# Fitting a nanobody to the charged helices of arsenate reductase

How does a binder grip a surface that mixes opposite charges with small greasy patches? This largely helical site on arsenate reductase from unclassified Chloroflexota sets arginines and glutamates among nonpolar residues. Their charged tips prefer water, while their hydrocarbon stems can be buried, so both shape and polarity matter.

All structures and binding effects here are computed estimates, with no experimental test behind them.

Target sequence: MQVFGLPDSAATRKAVRFFRDRRIPLHVVDLRVRPIAPAELRRFAERLGARALLDEGGRAYRDAGLAWLRLDEAELIERLLAEPRLLRLPLVHRANRVTVGADEAGWRSLLAEPR

Starting nanobody: QVQLVESGGGLVQPGGSLRLSCAASGFTFSDSVMTWVRQAPGKGPEWIAVIYVGGATSRTDSTKGRFTISRDNAKNTLYLQMTSLKPEDTALYYCAKYSIMYGKLEYRGPGTQVTVSS

Here is the predicted structure of the unmutated complex.
Amino acid sequence: MQVFGLPDSAATRKAVRFFRDRRIPLHVVDLRVRPIAPAELRRFAERLGARALLDEGGRAYRDAGLAWLRLDEAELIERLLAEPRLLRLPLVHRANRVTVGADEAGWRSLLAEPR
Amino acid sequence: QVQLVESGGGLVQPGGSLRLSCAASGFTFSDSVMTWVRQAPGKGPEWIAVIYVGGATSRTDSTKGRFTISRDNAKNTLYLQMTSLKPEDTALYYCAKYSIMYGKLEYRGPGTQVTVSS
Repeated sequence: MQVFGLPDSAATRKAVRFFRDRRIPLHVVDLRVRPIAPAELRRFAERLGARALLDEGGRAYRDAGLAWLRLDEAELIERLLAEPRLLRLPLVHRANRVTVGADEAGWRSLLAEPR
Repeated sequence: QVQLVESGGGLVQPGGSLRLSCAASGFTFSDSVMTWVRQAPGKGPEWIAVIYVGGATSRTDSTKGRFTISRDNAKNTLYLQMTSLKPEDTALYYCAKYSIMYGKLEYRGPGTQVTVSS
């Protein structure tokens, strides 16, 4: 199981605590240290759509002026790869199952072993 | 070899309904982002709807919620449920496998004709 996030993200810290308290083996990717790879982001975008990964309520979204642009999904993907603060953090996956943002119900669903 | 074969088109009166099907083969359908596109005579292609691997969907505002995309992964089949059909919906409708990372269609079918006329 991997968690992609930032240390200053409260939702990221909650997810990490949630899985560690339940003794789930966890690989935490700090997006300050390394950016998410295109193949890693593709896993989330193909399952949820690129717009679902975008934190439209965040400062990075406002500062980038994205509300004024008509970006297609490929253009959104480029922006999300370049600026992790645009992402609705954390991004969590276990095999092919994914969650985005503060989604405790989704995290609970990931506790079941992959089928 | 990738194949996409649409069916369910035809002649229908205004206000009618149709369900289009797209039978897919030659790739892992359940792992693919799928979409419907239409092309009216003398016009460019118009994106209609997309369904993601996780089951979430998005659709064009131009059809005002009258069209619903769905999929049956067990049957490798994509659907478009069309209701309240209007003459302006007359077009060739085709399904496609969509590359979200590159923003383009990887494969498309030959399409099925929908004609809405009294």

Residues are numbered sequentially along each chain, without an antibody numbering scheme. Each trial modifies the current lead, the best design so far, and is compared with it.

## 1. What does G54L do?

The binder's G54, in the CDR2 loop, forms a backbone-to-backbone hydrogen bond with target R47.

Result: Predicted binding is stronger, and G54L joins the current lead. Leucine keeps the hydrogen bond and also rests against R47, probably burying nonpolar surface that glycine cannot reach.

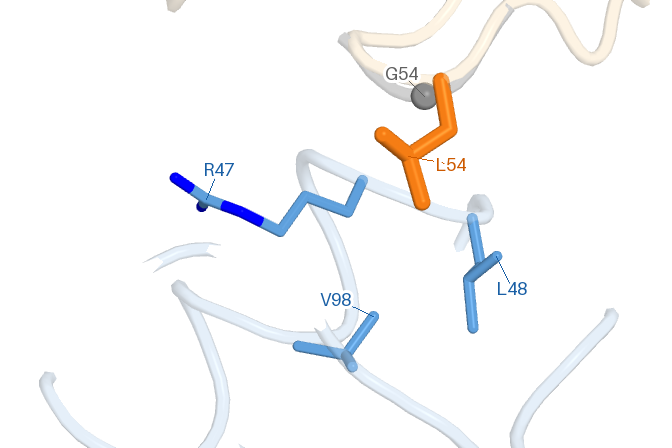
G54L beside target R47, L48 and V98, with the old side chain gray, the new one orange and target residues blue. The close-ups each come from a single predicted structure, whose polar contacts are dashed; the description keeps to bonds found in a majority of the models.

## 2. How does Y52Q fare?

The binder's Y52, also in CDR2, lies against target L48, G49 and E73 and hydrogen-bonds to E73.

Result: Predicted affinity falls sharply, so tyrosine stays. The variant cannot be placed reliably. Glutamine can form hydrogen bonds, but probably cannot replace the ring's broad surface.

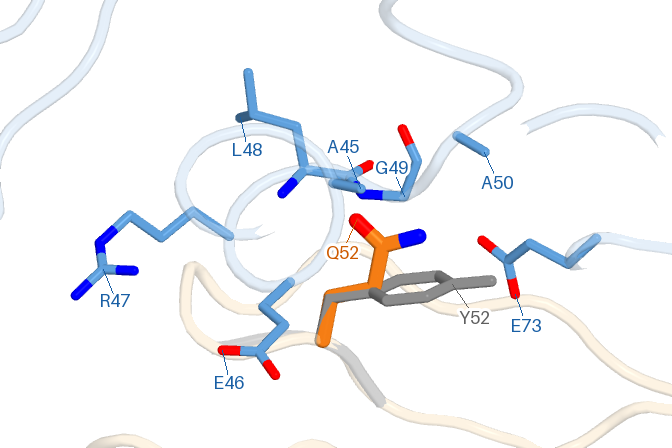
Y52Q laid onto the current lead's pose, near target L48, G49 and E73.

## 3. What happens with I100L and M101Y together?

In the binder's CDR3 loop, I100 touches target A45, E46 and E73, while M101 meets target P38, R42 and I77.

Result: The pair is predicted to be severely damaging and is dropped. The new side chains have no dependable placement, and this trial alone cannot apportion the blame.

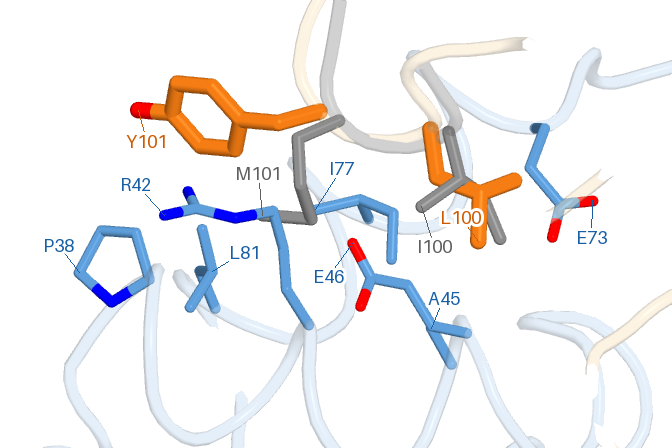
I100L and M101Y among target P38, R42, A45, E46, E73 and I77.

## 4. What is the effect of M101W?

A rigid double ring replaces the binder's flexible methionine against target P38, R42 and I77.

Result: Predicted binding is much weaker, and methionine remains. Tryptophan touches target A39 and R42 but loses P38 and I77, suggesting that it cannot settle into the same space.

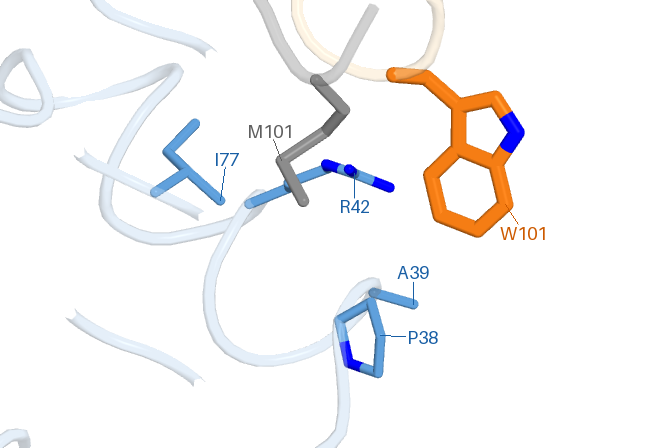
M101W with target P38, A39, R42 and I77.

## 5. How does L54M compare?

The binder's L54 meets target R47 through both packing and a backbone hydrogen bond. Methionine is similarly nonpolar but unbranched.

Result: Predicted affinity is about the same, so leucine stays. Methionine preserves both interactions, which suggests some freedom of shape here.

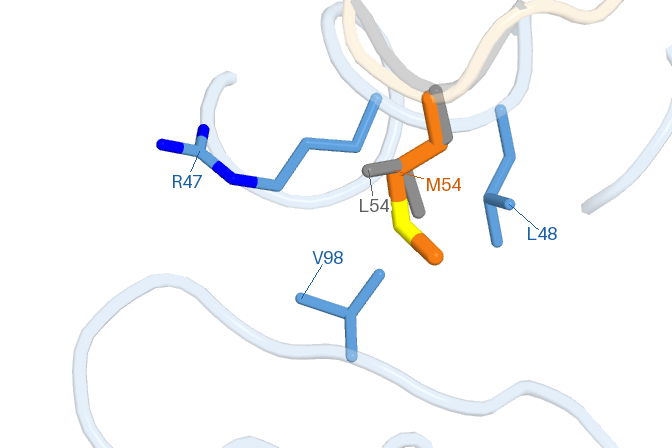
L54M near target R47, L48 and V98.

## 6. What does V53D do?

The binder's V53 nestles against target E46 and R47, and its backbone hydrogen-bonds to that of E46.

Result: The variant is far inferior by the score and is set aside. Its binding geometry is uncertain. Aspartate plausibly loses nonpolar contact while bringing a negative charge close to E46.

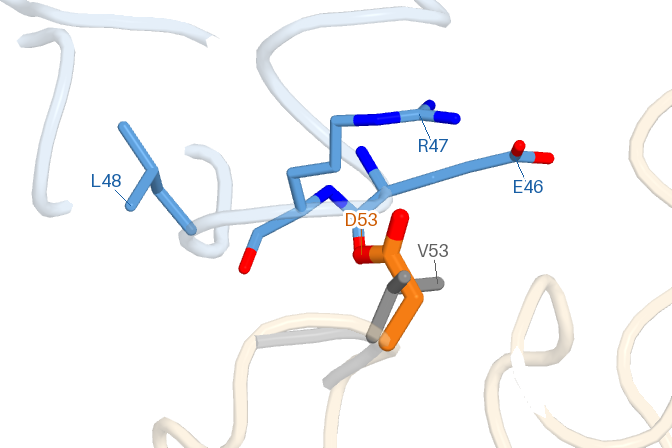
V53D overlaid on the current lead's pose, with target E46, R47 and L48.

## 7. What about I100L alone?

This change moves a methyl branch on the binder residue that contacts target A45, E46 and E73.

Result: Predicted affinity falls steeply, and isoleucine is retained. No trustworthy pose emerges. Because the residues are isomers, shape is the likely issue. This change could account for the loss in trial 3, leaving the effect of M101Y unknown.

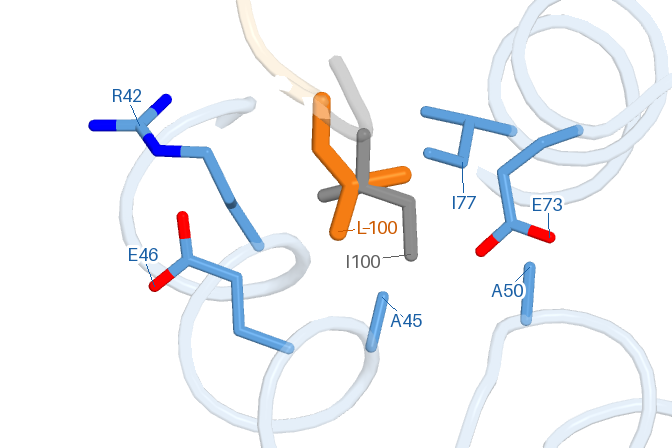
I100L among target A45, E46, E73 and I77.

## 8. How does S99N fare?

The binder's S99, in CDR3, has no consistent contact with the target.

Result: Predicted affinity rises, and S99N is carried forward. Asparagine makes no lasting contact either, but neighboring I100 now reaches target I77. The benefit may be indirect, through the shape of the loop.

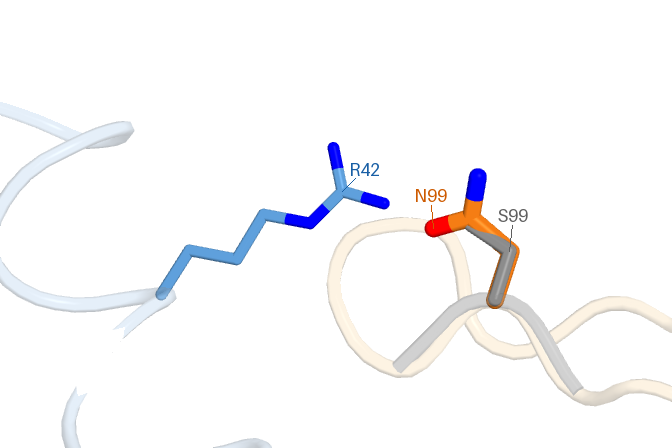
S99N shown with target R42.

## 9. What follows from A56E with Y98L?

The binder's A56 only grazes target L48, and its Y98 just brushes target E73.

Result: The pair is predicted to be tolerated, with no clear gain, and is not adopted. E56 still grazes L48, while L98 has no regular partner. Binder D31 gains a salt bridge to target R47 as I100 loses target I77, shifts that may offset each other.

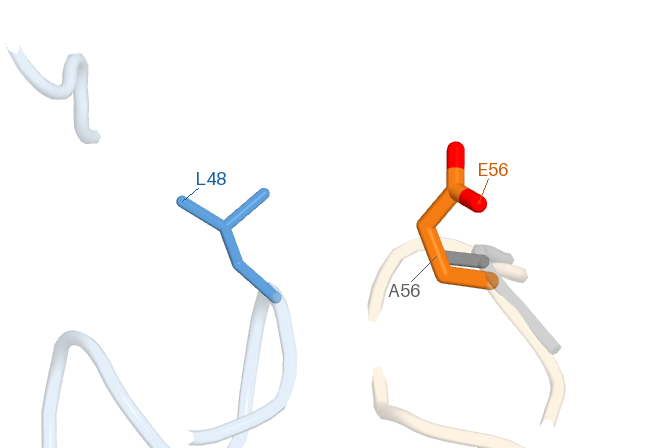
A56E beside target L48.

## 10. What is the effect of V53L?

Leucine adds a carbon to the binder's valine, which sits against target E46 and R47.

Result: Predicted binding is essentially unchanged, so valine stays. Leucine keeps those contacts and the backbone hydrogen bond, and binder Y52 gains contact with E46. This position seems to accept extra bulk more readily than negative charge.

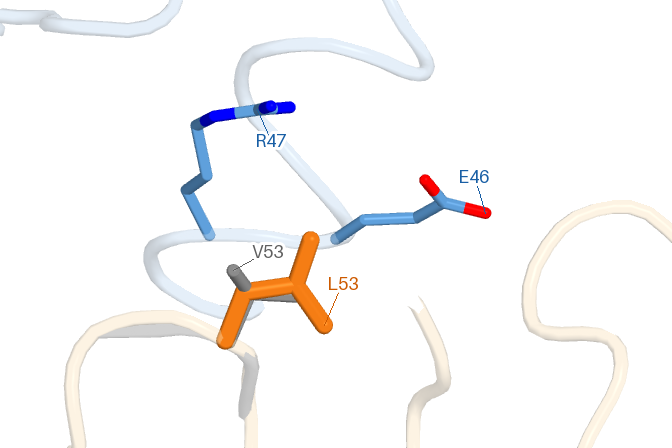
V53L next to target E46 and R47.

## 11. What happens with S58R and Y98K together?

The binder's S58 has no persistent target contact, and its Y98 skims target E73.

Result: The combination is predicted to be advantageous, and both changes enter the current lead. K98 still only skims E73, while R58 lies against target R51 despite their like charges. Arginines can stack their flat ends, which may help, but neither change can be credited separately.

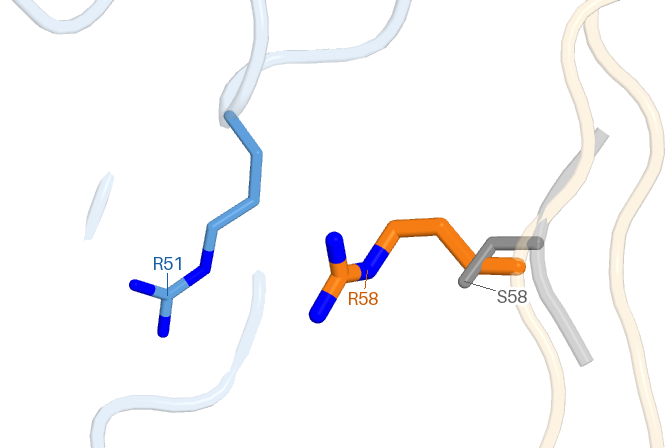
S58R with target R51.

## 12. How does V33D fare?

The binder's V33, in the CDR1 loop, leans on target E46.

Result: Predicted binding is far weaker, and the change is discarded. The model gives no reliable arrangement. As at position 53, repulsion between aspartate and E46 is a plausible cause.

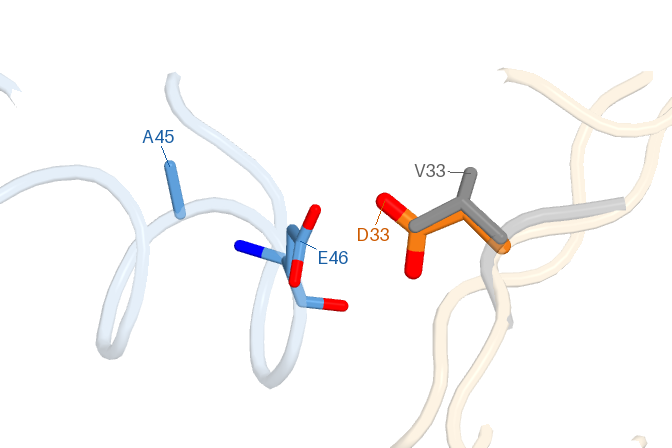
V33D superimposed on the current lead's pose, near target A45 and E46.

## 13. What does I100T do?

The binder's I100 now touches target A45, E46, E73 and I77. Threonine also branches next to the backbone, but is smaller and polar.

Result: The change is predicted to be highly damaging, so isoleucine remains. The pose is uncertain. Together with I100L, this suggests that the position needs both isoleucine's shape and its nonpolar bulk.

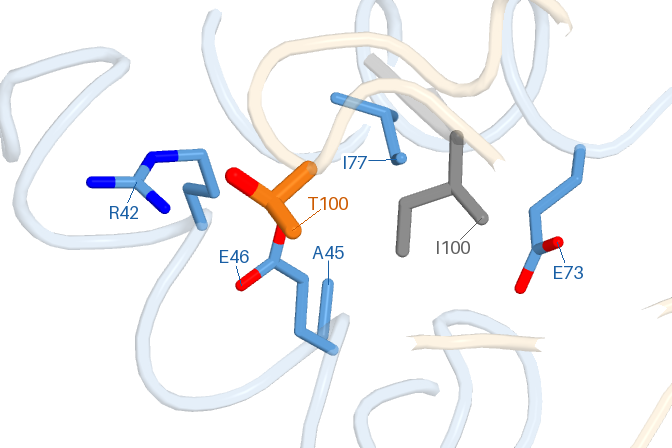
I100T laid onto the current lead's pose, among target A45, E46, E73 and I77.

## 14. How does A56V compare?

Valine enlarges the binder's A56, which has only marginal contact with target L48.

Result: Predicted affinity holds about level, and alanine stays. Valine does settle against L48, but the added contact brings no evident benefit.

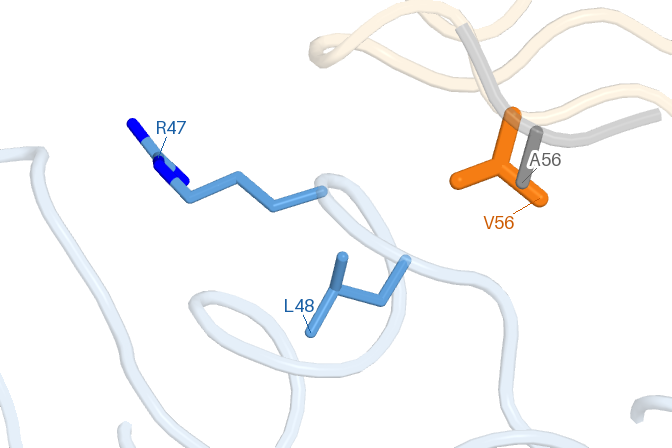
A56V near target R47 and L48.

## 15. What is the effect of L54D?

An acid replaces the binder leucine that rests on positively charged target R47 and hydrogen-bonds to its backbone.

Result: Predicted affinity falls a long way, so leucine is kept. Aspartate still touches R47, but the backbone hydrogen bond disappears and no salt bridge appears. It probably pays for shedding water without gaining a good partner.

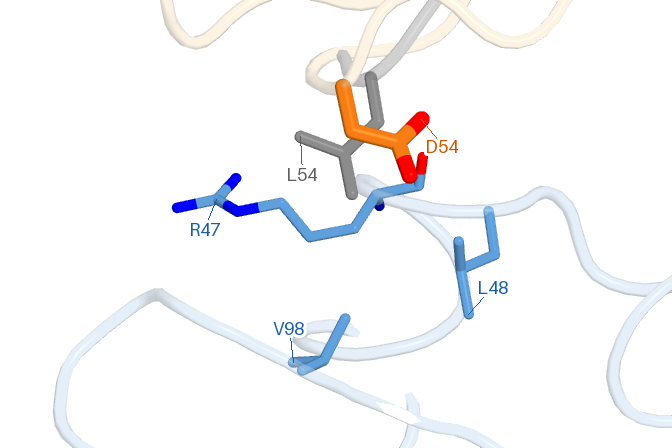
L54D with target R47, L48 and V98.

## 16. What about V33Y?

A large aromatic side chain replaces the binder's compact valine against target E46.

Result: By the score this variant is greatly inferior, and valine remains. Tyrosine still touches E46 and adds a hydrogen bond to target E73, while binder L54 gains target L48. These contacts do not explain the loss, though crowding is possible.

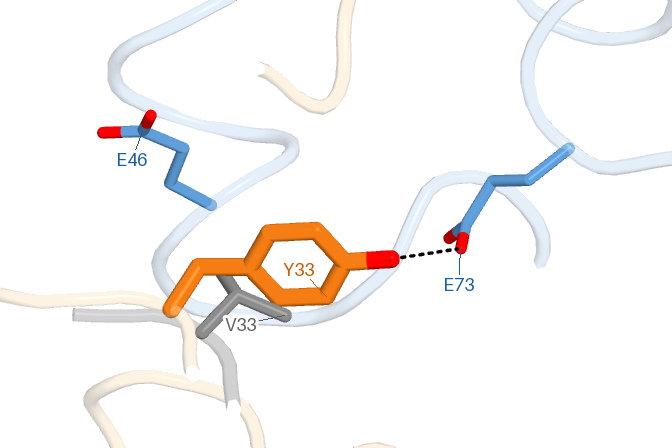
V33Y beside target E46 and E73.

## 17. How does M101S fare?

Short, polar serine replaces the binder methionine that spans target P38, R42 and I77.

Result: Predicted binding is much weaker, so methionine stays. Serine hydrogen-bonds to R42, and binder K98 gains a salt bridge with target E73. These polar gains apparently cannot replace methionine's packing.

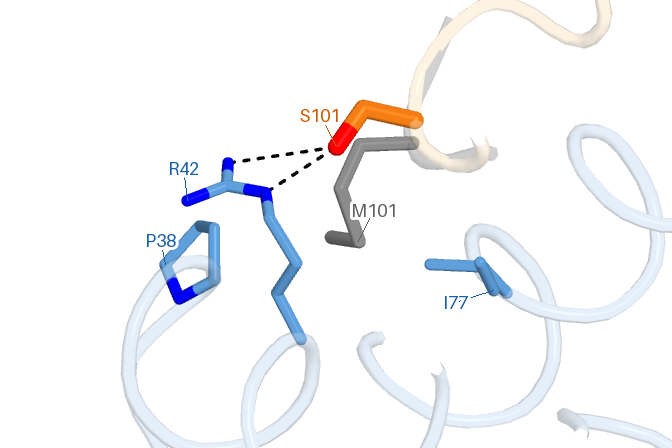
M101S among target P38, R42 and I77.

## What this target wants from a binder

The best design carries G54L, S58R, Y98K and S99N. Its predicted binding is much stronger than that of the starting nanobody, and its interface is modeled with confidence.

Final sequence: QVQLVESGGGLVQPGGSLRLSCAASGFTFSDSVMTWVRQAPGKGPEWIAVIYVLGATRRTDSTKGRFTISRDNAKNTLYLQMTSLKPEDTALYYCAKKNIMYGKLEYRGPGTQVTVSS

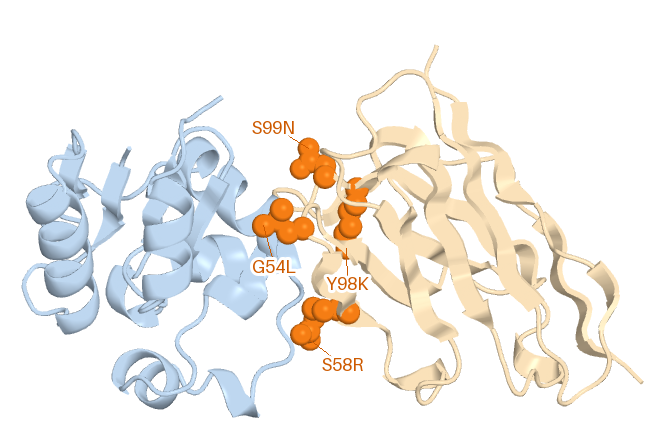
The final complex, with the target pale blue, the binder pale orange and side chains that differ from the start as orange spheres.

The predictions favor closely fitted, largely nonpolar side chains on this charged surface. In the binder's CDR3, that means isoleucine at 100 against target A45, E46, E73 and I77, and flexible methionine at 101 across target P38, R42 and I77.

In CDR2, they favor tyrosine at 52 for broad contact and a hydrogen bond to target E73. Valine or leucine suits 53, and leucine or methionine suits 54, preserving backbone hydrogen bonds to target E46 and R47. In CDR1, compact valine is preferred at 33, and D31 forms a modeled salt bridge with target R47. Binder N99 and the R58/K98 pair improve the predictions further, while position 56 appears permissive.

The predictions argue against aspartate at binder positions 33, 53 and 54, tyrosine at 33, glutamine at 52, leucine or threonine at 100, and tryptophan or serine at 101. They favor preserving a snug fit over trading it for a new hydrogen bond.